A tryptophan, set in a helix just after a short loop, was the landmark of the binding site on the target, a GIY-YIG nuclease family protein from Rhizobium. The binder was a nanobody (VHH) of 118 residues. However plausible, all structures and binding effects described here were computed, not measured.

Target sequence: MTDSPIPGVYSIVCKPTGDKWVGSSDDIIQALRDHFTCLADGVHVWHFQRLYDLHSPSAFECYVIAETEDEKQRLDAEQHFLDTGKFSLNIDRNARKLEPRPKGLPLHRPTNINPRKIEIA

Starting nanobody: EVQLVESGGGLVQPGGSLRLSCAASGYIFSNYNVGWYRQAPGKGREFVAAINPRGGTDYADSVKGRFTISRDNSKNTVYLQMNSLRAEDTAVYYCAALNLENLSDYYWGQGTQVTVSS

Structure prediction before any mutation:
Amino acid sequence: MTDSPIPGVYSIVCKPTGDKWVGSSDDIIQALRDHFTCLADGVHVWHFQRLYDLHSPSAFECYVIAETEDEKQRLDAEQHFLDTGKFSLNIDRNARKLEPRPKGLPLHRPTNINPRKIEIA
Amino acid sequence: EVQLVESGGGLVQPGGSLRLSCAASGYIFSNYNVGWYRQAPGKGREFVAAINPRGGTDYADSVKGRFTISRDNSKNTVYLQMNSLRAEDTAVYYCAALNLENLSDYYWGQGTQVTVSS
């Protein structure tokens, strides 16, 4: 099996409730594994952790929303979803966590949106 | 290399109070979600309270109104003020910190014993 990284934007959805998380990464598969490792160890943010504990791991579906190697593009897309979508599991609403929001730069609607469900091991 | 050190546990009578501290070594608390968890003998670890990087707090239903979590980023310390303690609060209390920038980067403290007994 080829394990090339998938850089891009992803989401995690709690099926029974519709609560969801958006993120971006240079390696989506590893980012998704990190989420479920945190959840299994009980240390994730409380709303996400509570839903995981209540509904079991099988209640969560993961999606690759957009693929891009361009870090600026994936951070802009993540910010767009945080600003415009109903991503109730995210508590940090700033995709560029260590940087101020770019001055005067409008956040554009993301391109290359090809949502697909992904299974993680 | 973040290390978390809990302190403030001990023996207290029902209805009493304790203040737990979780002090971080290293230089980053600003982007960490910090939580308190407890484990009583023969039980699984359970969530108690958490405080996010923006100061928002969450509590387990069993402690709401009795416990208060707070943070002092200038001291890299998170506190859990525990009031109106009950026998069922007896447990080892752990703090944990999750780096919201890197979810593989999380840490558990060693734990501090809280015993509520007559």

Residues were numbered sequentially along each chain, not by an antibody scheme. In the starting model, the target's tryptophan, W46, lay against the binder's framework F47 and CDR2 D58. The binder's L98, Y106 and W108 covered the preceding target segment, from C38 to H44, while other CDR residues reached target D34 and H35 and the loop around I91. Each variant was made from, and compared with, the best design so far, termed the current lead.

The N33Y/G56R/L103P variant was predicted to be a better binder than the starting design and became the current lead. In CDR1, N33 had touched only target V45. The longer tyrosine kept that contact, reached target I91 and hydrogen-bonded to the backbone of W46. In CDR2, R56 also met I91, where glycine had made no lasting contact, although binder N52 lost touch with it. In CDR3, proline covered target D34 and H35 as leucine had, and neighboring S104 settled against D34. The three contributions could not be separated.

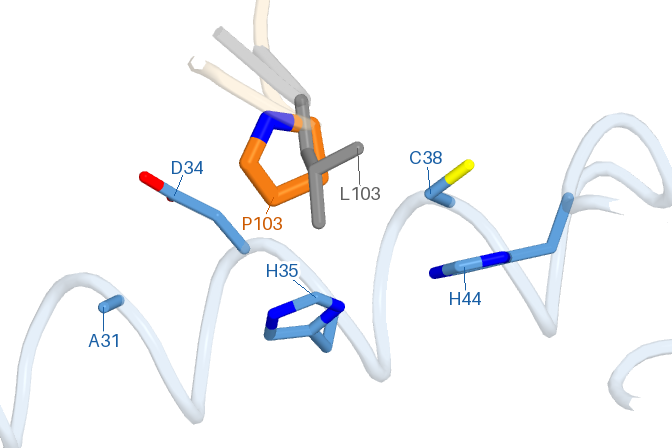
L103P is shown with the old side chain in gray, the new one in orange, and target A31, D34, H35, C38 and H44 in blue. Dashes in these pictures mark polar contacts in a single prediction; only those that persist from model to model count as bonds in the text.

The R54L/L98V/Y106L change greatly decreased predicted affinity. In the current lead, R54 of CDR2 formed a salt bridge with target D92. In CDR3, L98 rested on target C38 and H44, and Y106 lay across C38, D41 and V43, hydrogen-bonding to D41. Leucine side chains could supply neither polar interaction, and valine has a shorter reach than L98. These losses were only inferred, because the variant could not be placed reliably on the target.

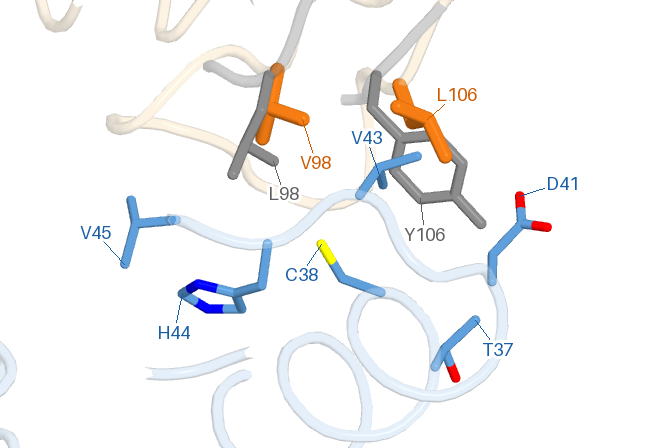
Y106L and L98V are overlaid on the earlier pose beside target C38, D41, V43 and H44.

Judged against the current lead, the E101K variant's modelled hold on the target was firmer, and the mutation was kept. This CDR3 glutamate had lain against target K97 and bonded to its backbone. Lysine made the equivalent contacts with target A95 instead, and binder N52 returned to target I91 with a hydrogen bond to its backbone. A positive charge may have better suited a region containing the target's acidic E78 and D92.

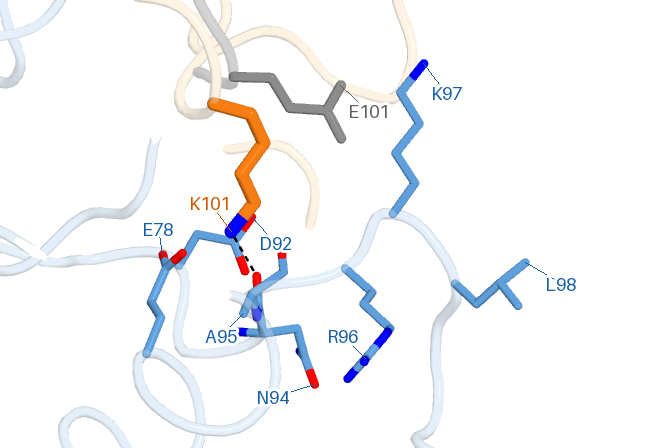
E101K is shown among target E78, D92, A95 and K97.

Predicted binding with L98G/P103G/Y106P worsened sharply, and no dependable complex emerged. The glycines removed CDR3 side chains that had covered target C38 and H44, and D34 and H35, while proline could not replace the tyrosine's bond to D41. Lost packing and an altered loop conformation were both plausible causes.

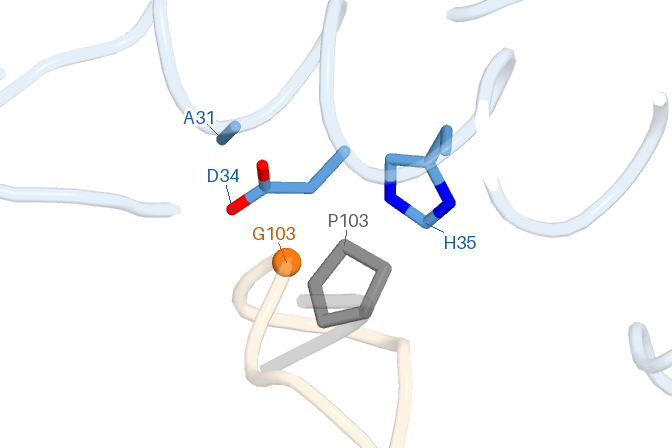
P103G is shown opposite target A31, D34 and H35.

The computed consequence of Y33L/D58F/L100F was greatly weakened binding. Leucine lacked the hydroxyl available to Y33 for bonding to the target's W46 backbone. The phenylalanines added bulk where binder D58 had met target W46 and where L100, in CDR3, had met D92. With the variant's placement uncertain, crowding remained only a possibility.

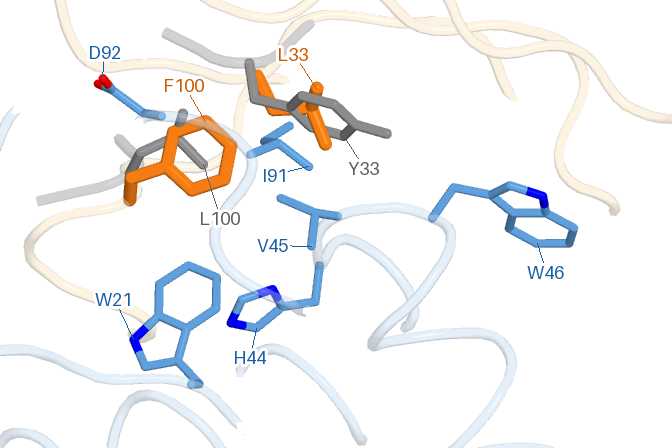
Y33L and L100F are superimposed on the earlier pose near target V45, W46, I91 and D92.

The Y33S/R54G/L98I variant was predicted to be a far worse binder than the current lead and had no well-defined binding mode. Serine was probably too short to span target V45 and I91 as Y33 had, and isoleucine changed the shape presented to C38 and H44. Binder R54 by then only grazed target E99, so glycine removed little direct contact.

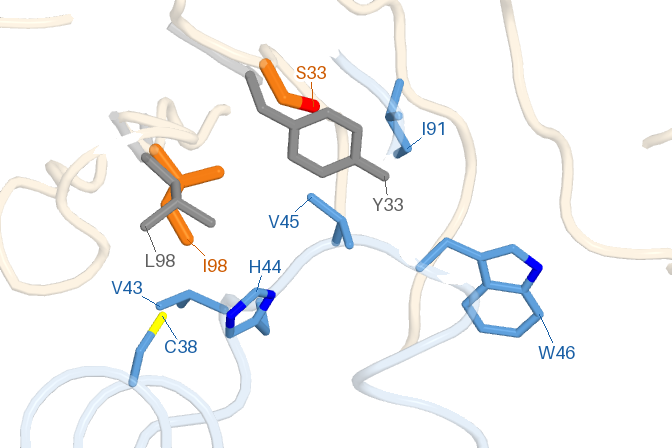
L98I and Y33S are shown with target C38, H44, V45, W46 and I91.

The N52M/K101F/S104H change sharply decreased computed affinity and left the complex unresolved. Binder N52 and K101 had bonded to the target backbone at I91 and A95, respectively, and their nonpolar replacements presumably could not. Histidine also put a ring where the small S104 had rested on target D34.

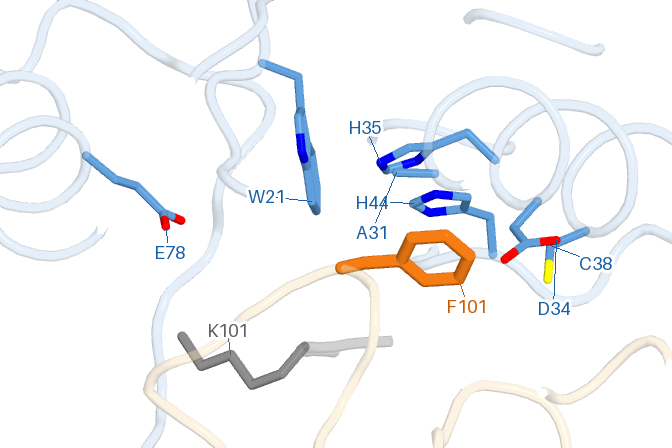
K101F is shown with target W21, H35, H44 and E78.

Relative to the current lead, the N102S/S104A/Y106T variant's predicted hold was far looser. Among these CDR3 mutations, N102S gave up only a marginal contact with target D34, which A104 still touched. Threonine, however, merely brushed target V43, losing the tyrosine's packing against C38 and D41 and its hydrogen bond. This seemed the likeliest cause, despite a new contact between binder Y37 and target V43, but it was not tested alone.

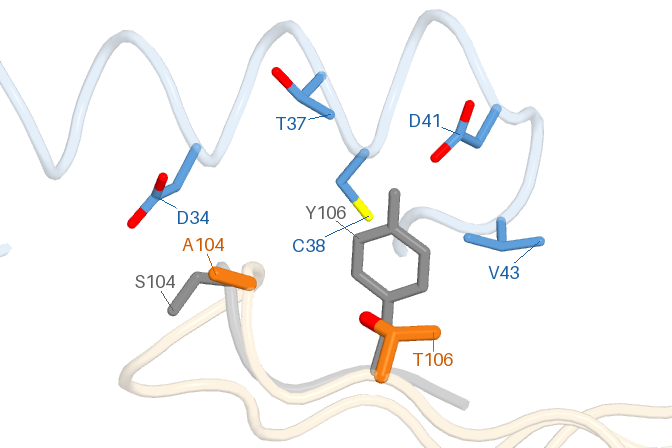
Y106T and S104A are shown along target D34, C38, D41 and V43.

Modelled binding with N31S/L98I/L100V worsened greatly. In CDR1, N31 had skimmed target K97, whereas serine met the target's L98. The binder's I98 still touched target C38 and H44, and V100 still touched D92. The contacts did not explain the decline, although two β-branched residues may have suited the CDR3 backbone poorly.

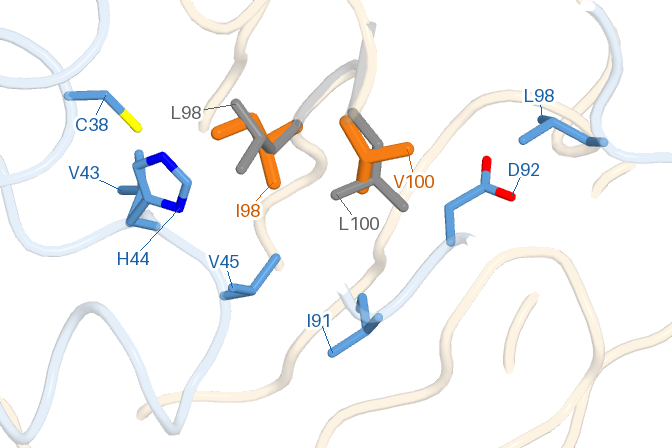
Binder mutations L98I and L100V are shown with target C38, H44, I91 and D92.

The predicted result of Y33I/K101L/Y106S was much weaker binding, with no reliable placement. The original side chains had hydrogen-bonded to target W46, A95 and D41, respectively. Isoleucine and leucine offered no polar group, and serine was probably too short to stand in for tyrosine.

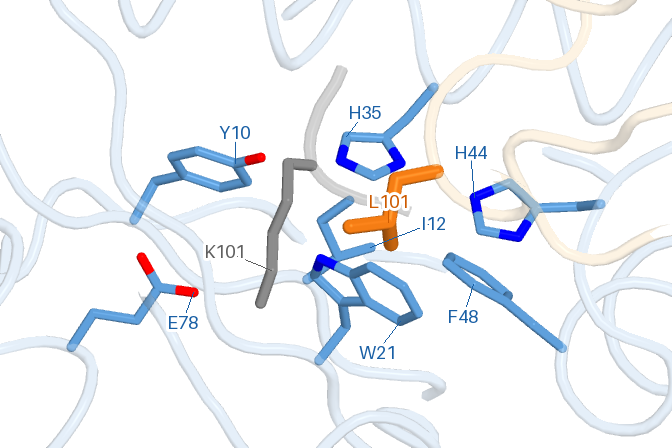
K101L is overlaid on the earlier pose with target W21, H35, H44 and E78.

The R54L/L100Y/Y106A variant was computed to be a much worse binder than the current lead, and its orientation was uncertain. Binder R54 had been peripheral, L100Y enlarged a side chain next to target D92, and alanine removed the ring covering target C38, D41 and V43. The result was consistent with a need for Y106, without isolating it.

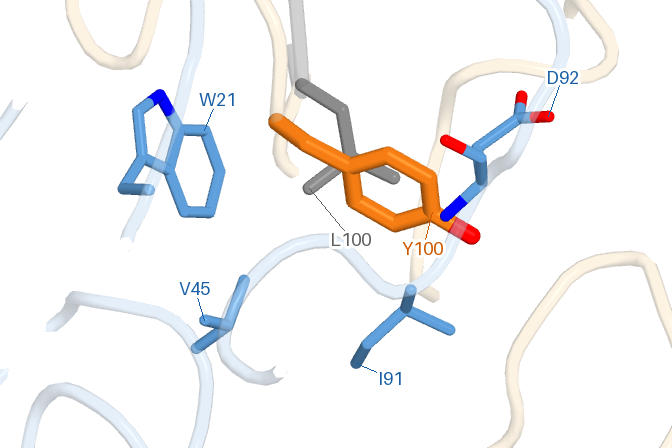
L100Y is shown near target W21, V45, I91 and D92.

The I28T/N31G/N52D change increased predicted affinity, and all three mutations were carried forward. In CDR1, position 28 had no stable target contact before or after, and G31 gave up a faint one with target K97. In CDR2, D52 stayed against target I91 but lost the asparagine's backbone hydrogen bond, as expected of a side chain with no donor. Binder R56 now bonded to that backbone, and L100 also met I91. This rearrangement may have accounted for the gain, though indirect effects from CDR1 were not excluded.

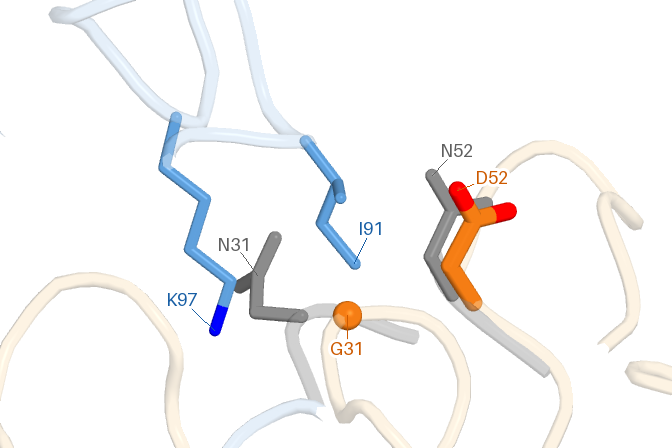
N52D and N31G are shown with target I91 and K97.

Against the new current lead, the D58I/L98V/S104R variant's modelled hold was much looser. The mutations altered the binder residues facing target W46, the C38/H44 patch and D34, respectively. No trustworthy structure was obtained, but a poorer fit of the β-branched residues at 58 and 98 was one possible cause.

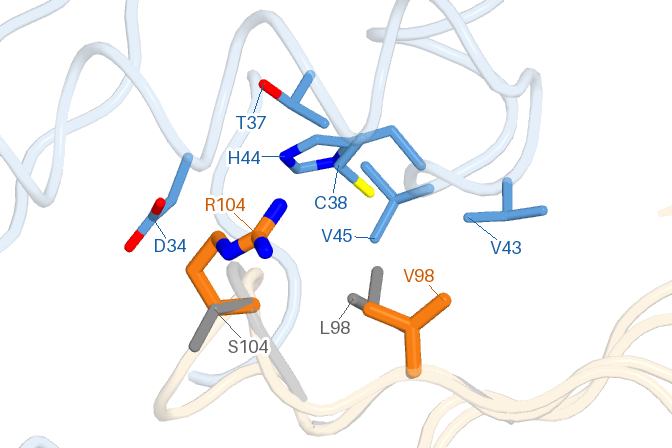
L98V and S104R are superimposed on the earlier pose beside target D34, C38 and H44.

Predicted binding with Y33I alone worsened greatly. Isoleucine touched target V45 and W46 but lost both the reach to I91 and the hydrogen bond to the W46 backbone. The surroundings also shifted: binder A50 replaced F47 against W46, and binder D58 formed a salt bridge with target R50. Hydrophobic contact alone was apparently no substitute for the tyrosine's length and hydroxyl.

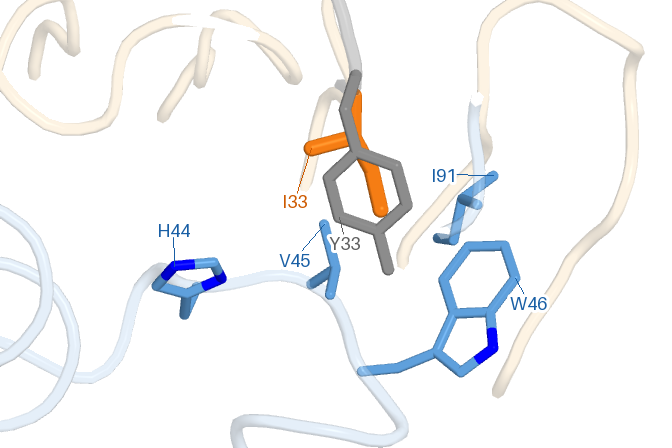
Y33I is shown with target H44, V45, W46 and I91.

The computed consequence of S104R alone was essentially preserved binding, so the current lead was unchanged. Serine had simply touched target D34, whereas arginine formed a salt bridge with it and reached target Q30. The cost of desolvating and ordering a long, charged side chain may have offset these additions. The result also suggested that the decline with D58I/L98V/S104R had involved the other two mutations.

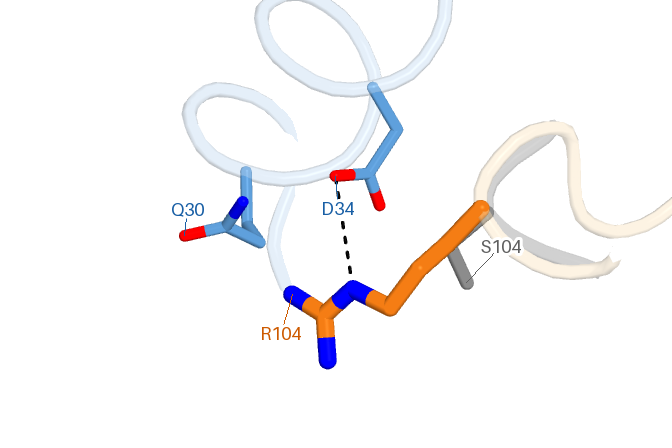
S104R is shown beside target Q30 and D34.

The F29L/D52G/S104G variant was predicted to be a better binder than the current lead and replaced it. Position 29 in CDR1 made no consistent target contact with either side chain, and the glycines at 52 and 104 kept only glancing contact with target I91 and D34. Binder K101 exchanged a salt bridge with target D92 for one with E78. Meanwhile, framework R45 lost its salt bridge to target D41, and binder R56 its bond to the I91 backbone. These changes did not readily explain the gain, although glycine may have let the loops settle more favorably.

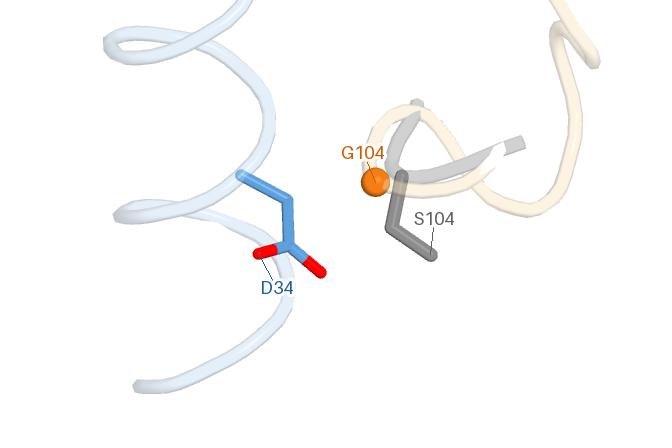
S104G is shown next to target D34.

The Y33M/L98Y/Y106F change greatly decreased expected affinity and yielded no convincing complex. Methionine and phenylalanine kept hydrophobic bulk but lacked the hydroxyls for bonding to target W46 and D41. Tyrosine at binder position 98 may also have been too large for the space beside target C38 and H44.

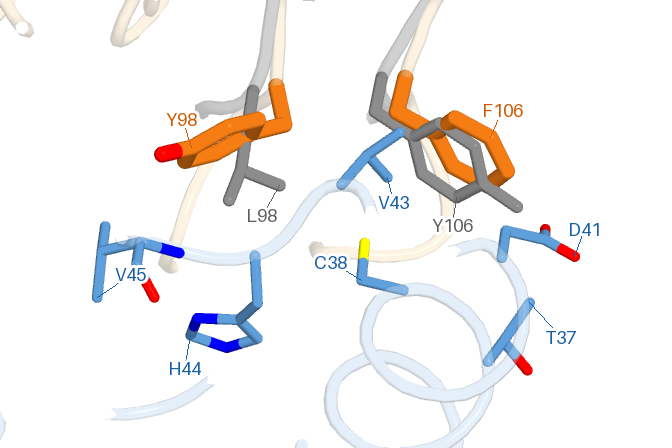
Y106F and L98Y are shown with target C38, D41, V43 and H44.

Compared with the current lead, the Y33W/R54W/G104F variant's predicted hold was far looser, and its position on the target was undetermined. Tryptophan changed the size and bonding geometry of the residue spanning target V45 and I91. Binder R54 had only skirted target D92 and N94, as G104 had D34, so large rings there may have added bulk without useful packing.

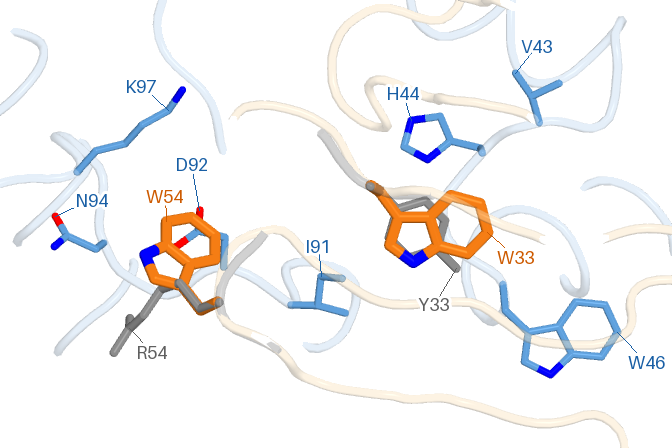
Y33W and R54W are overlaid on the earlier pose near target W46, I91, D92 and N94.

The best design overall carried I28T, F29L, N31G, N33Y, N52G, G56R, E101K, L103P and S104G. It was predicted to bind far better than the starting nanobody, and its interface was modelled with confidence.

Final nanobody: EVQLVESGGGLVQPGGSLRLSCAASGYTLSGYYVGWYRQAPGKGREFVAAIGPRGRTDYADSVKGRFTISRDNSKNTVYLQMNSLRAEDTAVYYCAALNLKNPGDYYWGQGTQVTVSS

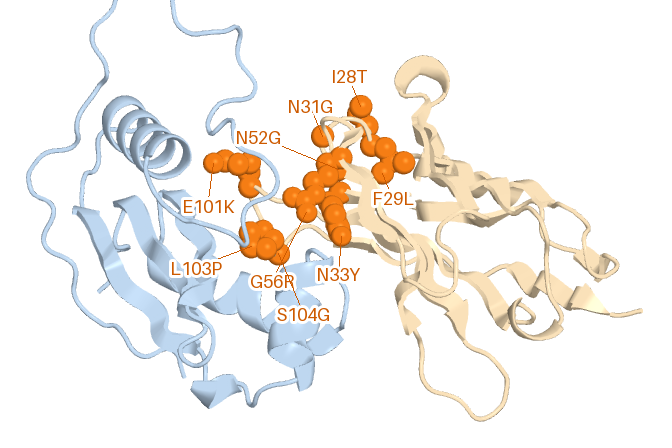
The final complex is shown with the target in pale blue, the binder in pale orange and the side chains that differ from the start as orange spheres.

The predictions favored a binder with two tyrosines that combined packing with hydrogen bonding. Y33 spanned target V45 and I91 and bonded to the W46 backbone, while Y106, supported by framework W108, covered target V43 and bonded to D41. A single mutation supported the importance of Y33, whereas Y106 was only replaced in combination. Around them, the favored design placed leucine at 98 against target C38 and H44, proline at 103 against D34 and H35, and lysine at 101 toward E78 and the A95 backbone. Binder F47 and D58 flanked target W46, and binder R56 and L100 met target I91.

Glycine sufficed at binder positions 52 and 104, and an added salt bridge from 104 brought no predicted benefit. The predictions disfavored every variant that replaced Y33, L98 or Y106, even with similar residues, and every one that put an aromatic ring at 100 or 101, although nearly all of these carried several mutations at once.